# Side-chain recognition between a minibinder and a DUF433 domain-containing protein

The target was a DUF433 domain-containing protein.

Target sequence: MKNKNPIWEDRIVTDPLILAGKPTIKGTRISVELIMELLDGGRSEADIIRRYSHITLKDIQACREYAATGVKLSNVTWADIDAIMDGKR

Starting minibinder: SIQRRIEAAEALVRRAADPAVPSATLRREHDELMRENADVLTAQERRTFSRAMSHFLSKKESPEATSAELLRSFLLVEKAAILLIEKLRALQ

Folding the sequences together gives this model.
Amino acid sequence: MKNKNPIWEDRIVTDPLILAGKPTIKGTRISVELIMELLDGGRSEADIIRRYSHITLKDIQACREYAATGVKLSNVTWADIDAIMDGKR
Amino acid sequence: SIQRRIEAAEALVRRAADPAVPSATLRREHDELMRENADVLTAQERRTFSRAMSHFLSKKESPEATSAELLRSFLLVEKAAILLIEKLRALQ
Repeated sequence: MKNKNPIWEDRIVTDPLILAGKPTIKGTRISVELIMELLDGGRSEADIIRRYSHITLKDIQACREYAATGVKLSNVTWADIDAIMDGKR
Repeated sequence: SIQRRIEAAEALVRRAADPAVPSATLRREHDELMRENADVLTAQERRTFSRAMSHFLSKKESPEATSAELLRSFLLVEKAAILLIEKLRALQ
């Protein structure tokens, strides 16, 4: 049985007033997309925290887990929900 | 009232995010929410919401589900609730 306490639930927000609704780290204007691009480009978590001093390791872990879902929440319609469950998105 | 329905949809999402809330409780509250909003959501939309809830509960009860799969399924429930809330707010 895996641990079901989602790390991101209090750390990643979508707010239409912040970066047009892109997922961001709560209390910042730093997007999940930016964090994932830095990690994919080879930056360590320590380097990211050093550059963005209000971000913690748990915030970066939340970004990783959010990205692993593959769900893009902005502009999702009822039909998109069905398609995602069908494996078509 | 419209506001009460909005609060009920928000509460469903909050309780779905709580690992201590039993699946039977979530299913009962979901079914009530669908019945109470049959005048706002089409039958197809209610079927999609119910499908998302069942999908999430299946992952919640599965010992084989990864945390990413559980989270993904929860996000679909959350989005369905947001779509309902948007329709309700348009009626205020």

All structures and binding outcomes described here were predicted by computation, and none was measured.

## Trial 1: L75M

Owing to L75M, the complex was predicted to be neither stronger nor weaker. Leu75, in binder helix 4, had rested against target Thr69 and Leu73. The more flexible methionine lay against target Lys22 and Thr24 instead, and binder Arg72 lost its hydrogen bond to the backbone of target Ile84. The exchange of partners brought no apparent benefit, and the starting design remained the parent.

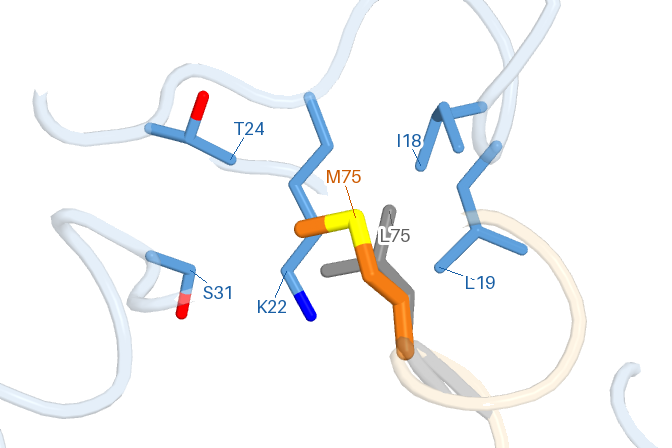
L75M near target Lys22 and Thr24, with the old binder laid onto the new pose, the old side chain gray, the new one orange and target residues blue. In every panel, a dashed line is a polar contact in that particular model; the description keeps to bonds found in a majority of the models.

## Trial 2: A80S

After A80S, the binder was expected to bind about as before. Alanine and serine both touched target Trp78 from helix 4, suggesting that a small hydroxyl group was tolerated beside the ring. The pose shifted, bringing binder Leu71 and Phe74 against target Ile7 and letting binder Glu78 form a hydrogen bond with target Thr14. The edit was not kept.

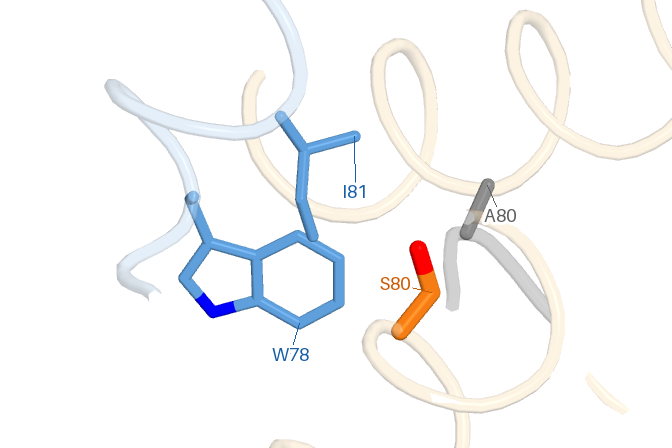
A80S beside target Trp78 and Ile81.

## Trial 3: L71Y

In the L71Y variant, predicted binding was stronger than in the parent. Leu71 of helix 4 had touched target Trp8 and Thr69, whereas tyrosine lay against target Ile18, Thr24 and Arg29 and formed a hydrogen bond with Thr24. A broad ring plausibly suited this patch of aliphatic and polar groups.

Helix 1 also gained contacts: binder Glu7 formed a salt bridge with target Arg43, and binder Arg14 met target Arg51 and Tyr52. The benefit may therefore have extended beyond the ring itself. This variant became the parent.

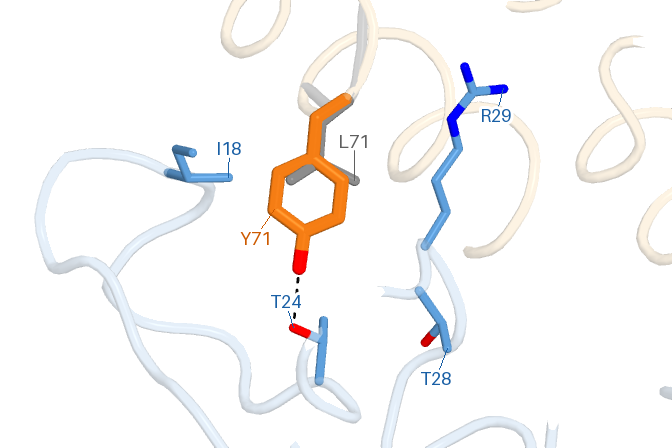
L71Y among target Ile18, Thr24 and Arg29, with the old binder laid onto the new pose.

## Trial 4: F49G

Owing to F49G, the modelled strength of the complex changed little. Phe49 of helix 3 had leaned on target Trp78, which glycine only grazed. Elsewhere, binder Arg72 gained a hydrogen bond to the backbone of target Arg89, and the binder's own Arg89 reached target Asp40. Either these contacts compensated, or the phenyl ring had contributed little. The parent kept Phe49.

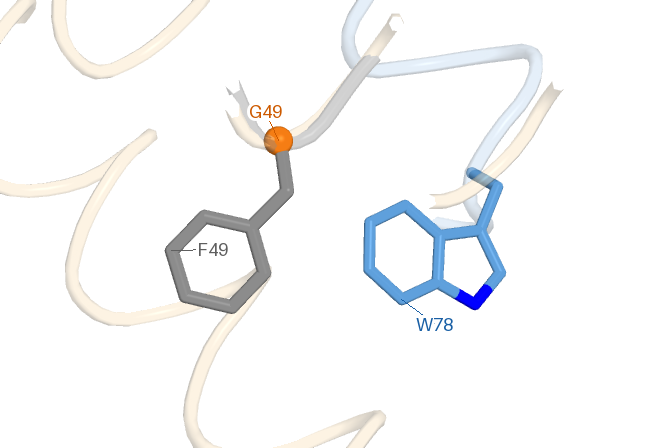
F49G next to target Trp78.

## Trial 5: I85H

After I85H, the binder was predicted to bind more loosely. Ile85 of helix 4 had packed against target Glu37, but histidine found no lasting partner. The pose moved, binder Glu7 and Glu10 lost their salt bridges to target Arg43, and Glu10 left target Leu38. A polar ring seemed a poor substitute for a branched aliphatic side chain at this spot, and the edit was discarded.

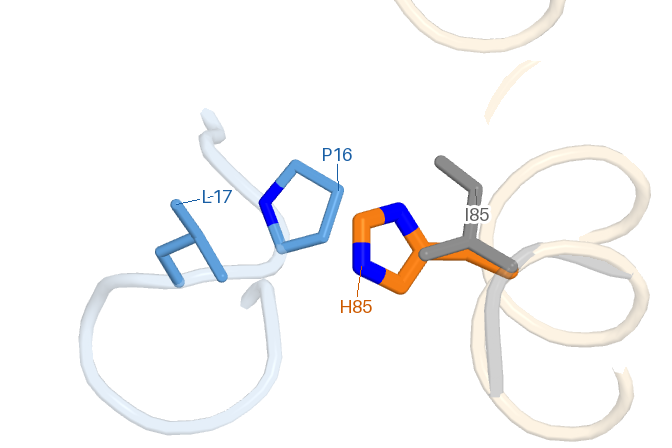
I85H with target Pro16 and Leu17, the old binder laid onto the new pose.

## Trial 6: E10W

In the E10W variant, computed binding was weaker than in the parent. Glu10 of helix 1 had touched target Leu38 and paired with target Arg43. Tryptophan met target Glu37 instead, in a shifted pose that also separated binder Glu7 from Arg43 and binder Arg14 from target Arg51. Replacing a carboxylate with a bulky neutral ring probably unseated helix 1 from this basic patch. Glu10 was retained.

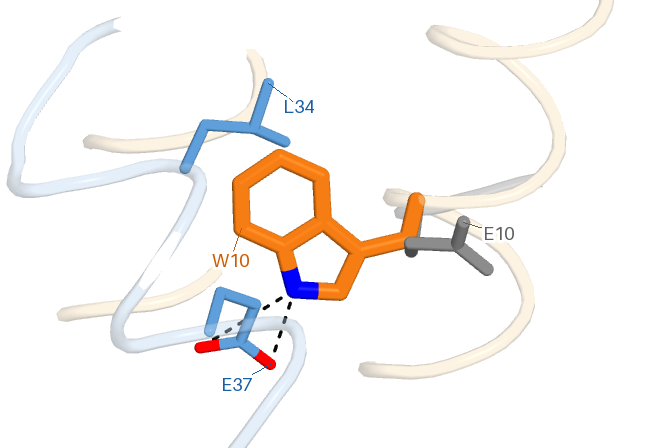
E10W near target Leu34 and Glu37, with the old binder laid onto the new pose.

## Trial 7: E7D

Owing to E7D, the complex was predicted to strengthen. Aspartate preserved the salt bridge from helix 1 to target Arg43, while binder Arg89 gained contact with target Asp40. With one methylene fewer, aspartate may have paid less to be fixed in place, although the similar contacts offered no firm explanation. The edit was carried forward alongside L71Y.

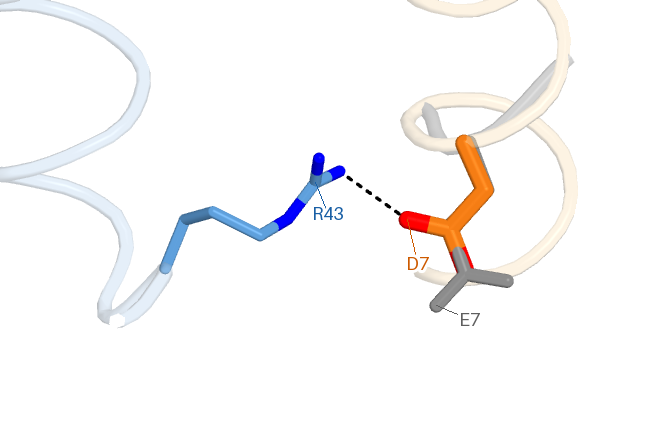
E7D facing target Arg43.

## Trial 8: E78F

After E78F, the binder was expected to bind far more loosely. Glu78 of helix 4 had formed a salt bridge with target Lys22, made hydrogen bonds to both the backbone and side chain of target Ser31, and rested against Ser31 and target Leu34. Phenylalanine could provide none of these polar bonds, a likely cause of the loss. No reliable pose emerged for this variant, and it was dropped.

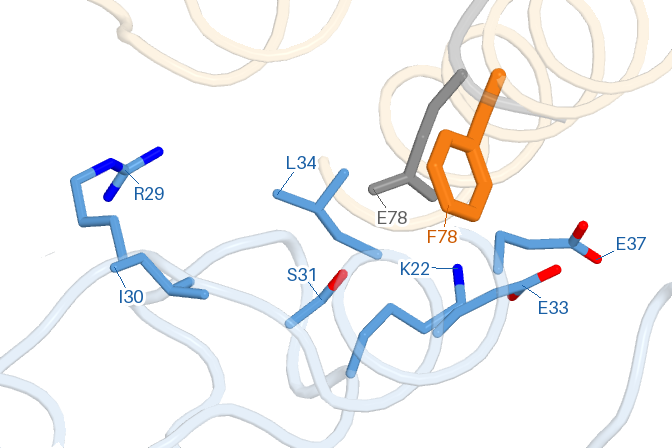
E78F in the vicinity of target Lys22, Ser31 and Leu34.

## Trial 9: K79R

In the K79R variant, the modelled association was weaker than in the parent. Lysine and arginine both reached from helix 4 to form a salt bridge with target Glu33 and to touch target Val76 and Ile81. However, a hydrogen bond to target Ser74 gave way to one with the Val76 backbone, and binder Glu78 came close to the like-charged Glu33. The broader guanidinium group may have fitted less well despite preserving the charge. Lys79 stayed.

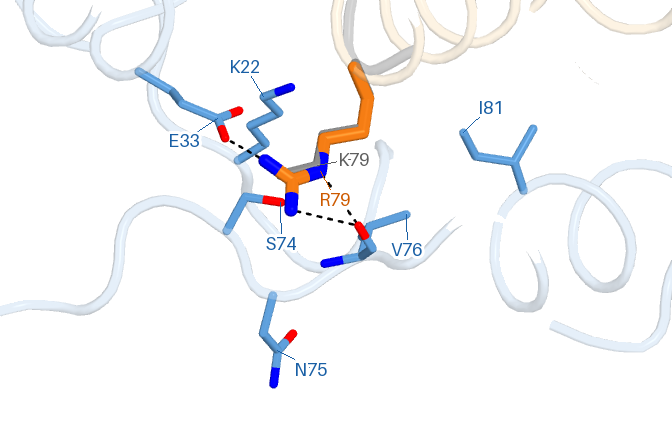
K79R among target Glu33, Ser74, Val76 and Ile81.

## Trial 10: E86Q

Owing to E86Q, the computed complex grew stronger. Glu86 of helix 4 had placed a negative charge near target Glu33 and Glu37. Glutamine, similar in size but neutral, packed against Glu37 and formed a hydrogen bond with it. The gain probably came from turning a repulsive encounter into a favorable one, since an amide can donate a hydrogen bond to a carboxylate. The edit joined L71Y+E7D in the parent.

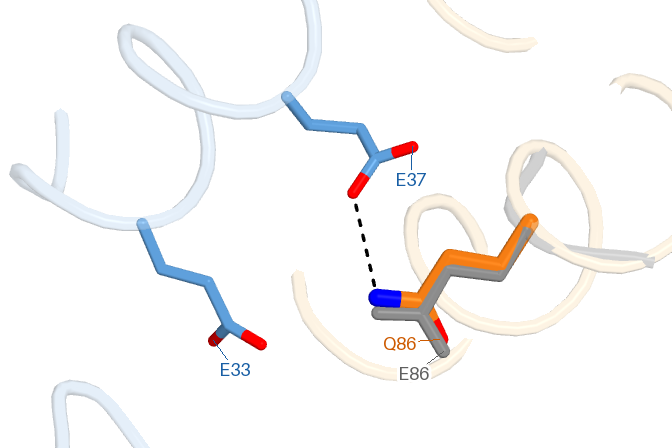
E86Q beside target Glu33 and Glu37.

## Trial 11: L76Y

After L76Y, the predicted hold on the target loosened. Leu76 of helix 4 had nestled among target Leu19, Ile81, Ile84 and Met85, an entirely nonpolar group. Tyrosine kept the other partners but lost Ile81, while binder Arg72 gained contact with target Ile18. The long, flat ring apparently matched this hydrophobic site less well than leucine did, and the edit was rejected.

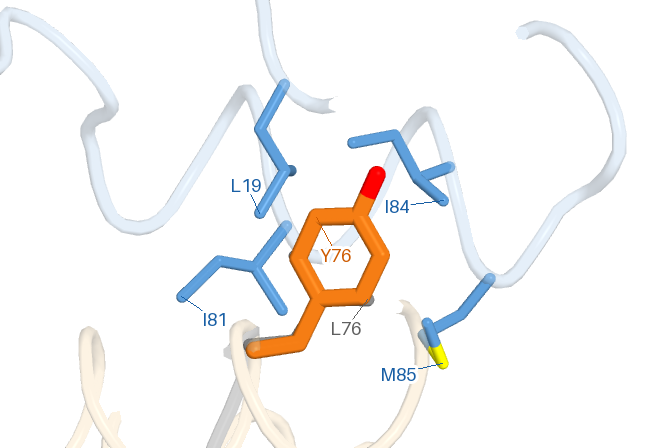
L76Y amid target Leu19, Ile81, Ile84 and Met85.

## Trial 12: E78L

In the E78L variant, predicted binding was much weaker than in the parent. Leucine only brushed target Arg29, Ser31 and Leu34, and could not reproduce the glutamate's bonds to target Lys22 and Ser31. Binder Tyr71 and Leu75 also lost their hold on target Thr24. Since leucine is much closer to glutamate in size than phenylalanine is, bulk alone seemed unlikely to explain both losses; the missing carboxylate was common to them. The parent was unchanged.

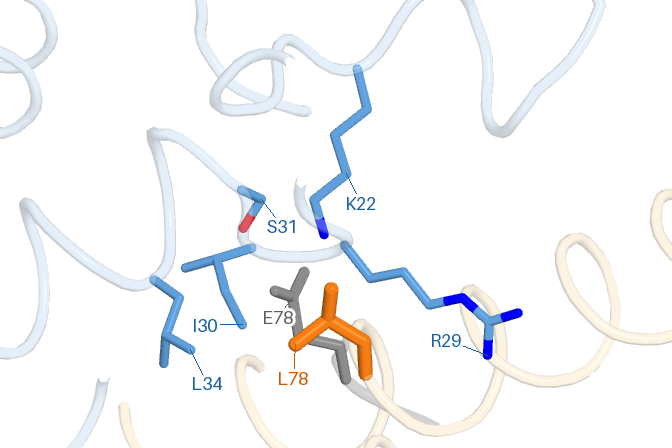
E78L near target Lys22, Arg29, Ser31 and Leu34.

## Trial 13: R14V

Owing to R14V, the complex was predicted to weaken greatly. Arg14 of helix 1 had lain against target Arg51 and Tyr52, despite sharing a positive charge with the former. Valine removed that repulsion but reached only Tyr52. The long side chain's packing may have outweighed its electrostatic cost, and valine is also less favorable in helices, but the contacts did not fully explain so large a loss. Arg14 was kept.

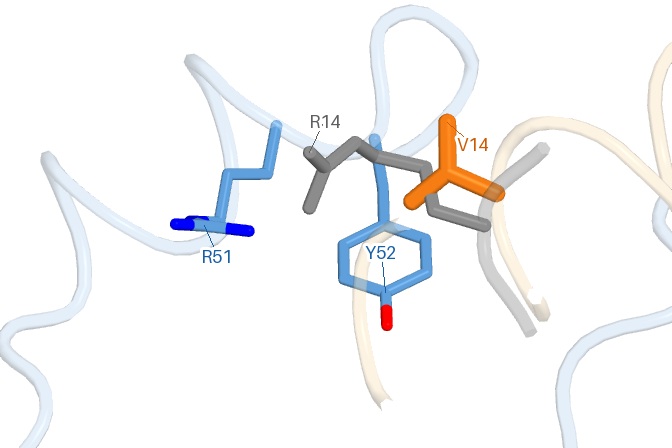
R14V alongside target Arg51 and Tyr52.

## Trial 14: E45D

After E45D, the expected strength of binding was about the same. From helix 3, glutamate and aspartate each touched target Trp78 and formed a hydrogen bond with it. Either length of acidic side chain thus appeared able to serve the tryptophan. The edit was not adopted.

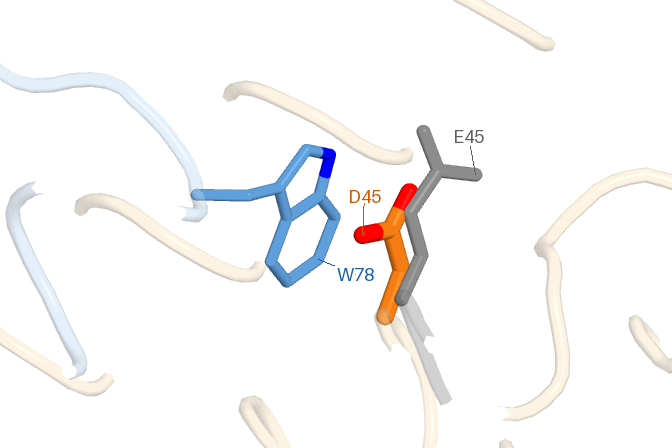
E45D against target Trp78.

## Trial 15: L76E

In the L76E variant, computed binding was far weaker than in the parent. No dependable pose was obtained, so the glutamate's contacts could not be assigned. Occupying leucine's place among target Leu19, Ile81, Ile84 and Met85 would have stripped water from a carboxylate without offering it a charged partner, which plausibly accounted for the result. The edit was set aside.

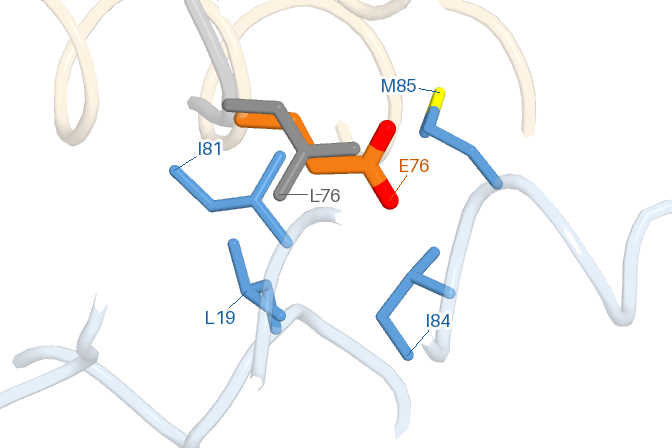
L76E in the region of target Leu19, Ile81, Ile84 and Met85.

## Trial 16: L76Q

Owing to L76Q, the modelled complex weakened sharply. Glutamine kept contact with target Ile84 and Met85 but lost Leu19 and Ile81. Binder Tyr71 and Leu75 no longer packed against target Thr24, nor binder Glu78 against target Ser31. New contacts from binder Ala17 to target Arg29 and from binder Arg51 to the Met85 backbone did not make up for this.

Because glutamine is neutral, charge alone could not explain the losses at position 76. The site seemed to require both the nonpolar character and the shape of leucine, which was retained.

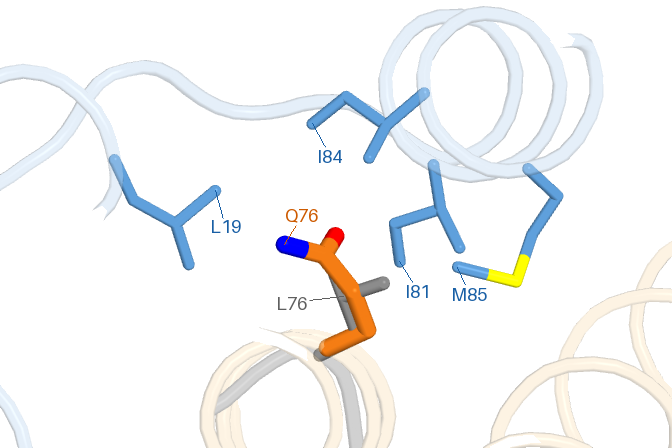
L76Q with target Leu19, Ile81, Ile84 and Met85.

## Trial 17: L83F

After L83F, the binder was predicted to bind more tightly. Leu83 of helix 4 had touched target Thr77 and Trp78; phenylalanine kept both and extended to target Ile81. The larger ring probably covered this mostly nonpolar surface more fully. Elsewhere, binder Glu10 gained a salt bridge with target Arg51, which may also have helped, and binder Leu41 lost contact with Trp78. This variant became the new parent.

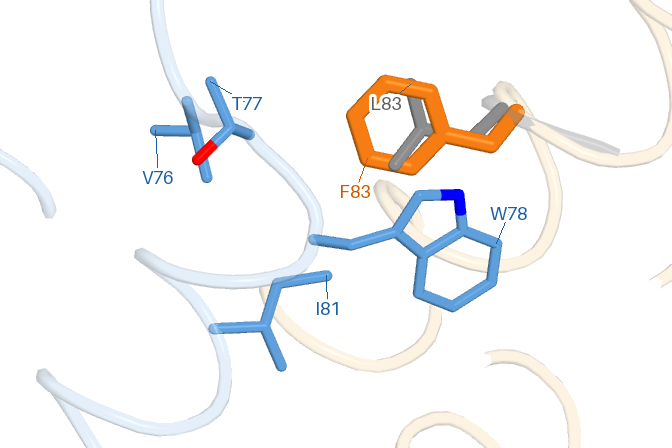
L83F beside target Thr77, Trp78 and Ile81.

## Trial 18: E78D

In the E78D variant, predicted binding fell far below that of the parent. The binder took up a different pose, in which aspartate had no persistent contact with the target. The charge was preserved, but the shorter side chain presumably could not reach target Lys22 and Ser31 as glutamate had. Together with E78F and E78L, this suggested that the site needed both a carboxylate and the length to place it. Glu78 remained.

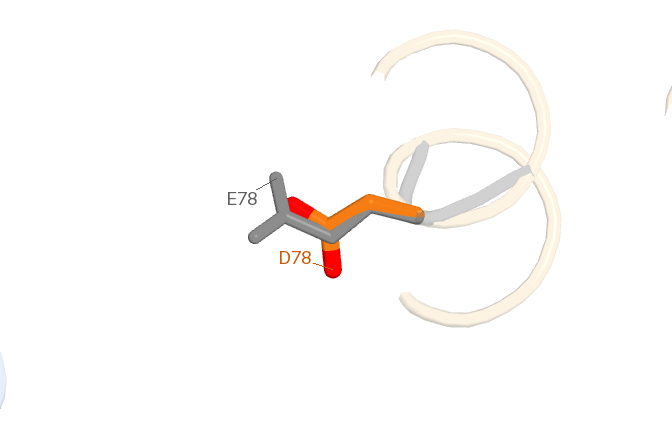
E78D with the old binder laid onto the new pose and no target residue close enough to be drawn.

## Trial 19: Y71W

Owing to Y71W, the complex was expected to hold about as well as before. Tryptophan covered target Ile18, Thr24 and Arg29 as tyrosine had, but without the hydrogen bond to Thr24. Binder Phe74 gained contact with target Ile30, while binder Glu10 lost its salt bridge to target Arg51. Aromatic packing therefore seemed to matter more at position 71 than the hydroxyl did. The parent kept tyrosine.

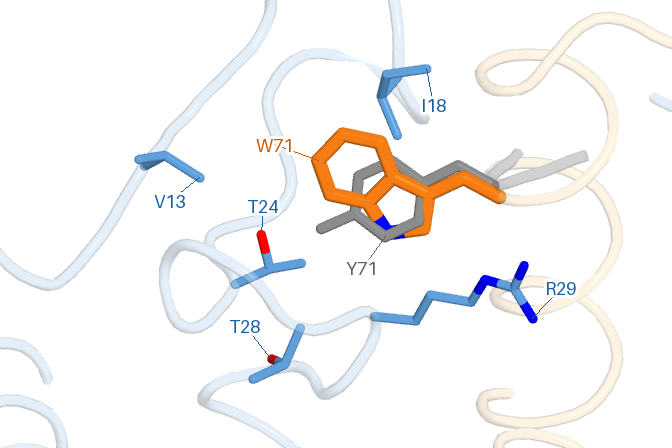
Y71W among target Ile18, Thr24 and Arg29.

## The final design

The best design overall came from trial 17 and carried E7D+L71Y+L83F+E86Q. It was predicted to bind far more strongly than the starting design, with a confidently modelled interface.

Final minibinder: SIQRRIDAAEALVRRAADPAVPSATLRREHDELMRENADVLTAQERRTFSRAMSHFLSKKESPEATSAELYRSFLLVEKAAIFLIQKLRALQ

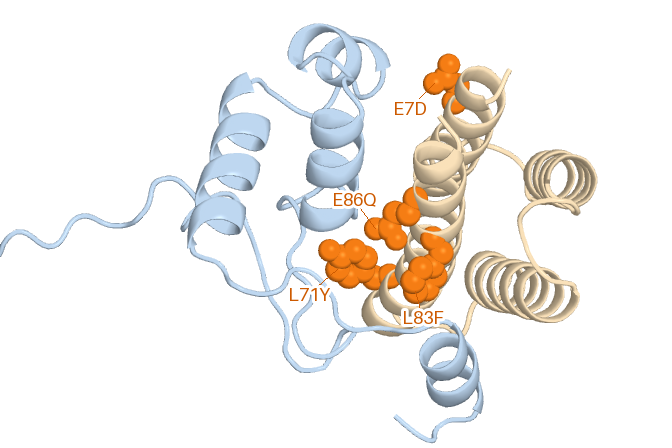
The final complex, with the target pale blue, the binder pale orange and the side chains that differ from the start shown as orange spheres.

## What the predictions favor against this target

The predictions favor an interface centered on binder helix 4. Its most demanding positions were Glu78, whose carboxylate reached target Lys22 and Ser31, and Leu76, which fitted among target Leu19, Ile81, Ile84 and Met85. They also favor an aromatic ring at position 71 against target Ile18, Thr24 and Arg29, and phenylalanine at 83 against target Thr77, Trp78 and Ile81. Near the acidic target residues Glu33 and Glu37, the preferred side chains were lysine at 79, isoleucine at 85 and neutral glutamine at 86.

On helix 1, the models favor acids facing target Arg43 and Arg51, namely Asp7 and Glu10, with the long Arg14 lying against target Arg51 and Tyr52. Binder positions 45, 49 and 80, around target Trp78, each tolerated the one edit tried there.

The predictions argue against shortening Glu78 or making it nonpolar, placing polar or bulky side chains at 76, putting a negative charge at 86, and trimming Arg14 to valine. Tryptophan at 10, arginine at 79 and histidine at 85 were also disfavored. Even a swap that preserves charge needs to be judged at its own site: glutamate to aspartate was predicted to help at 7, change little at 45 and cost heavily at 78.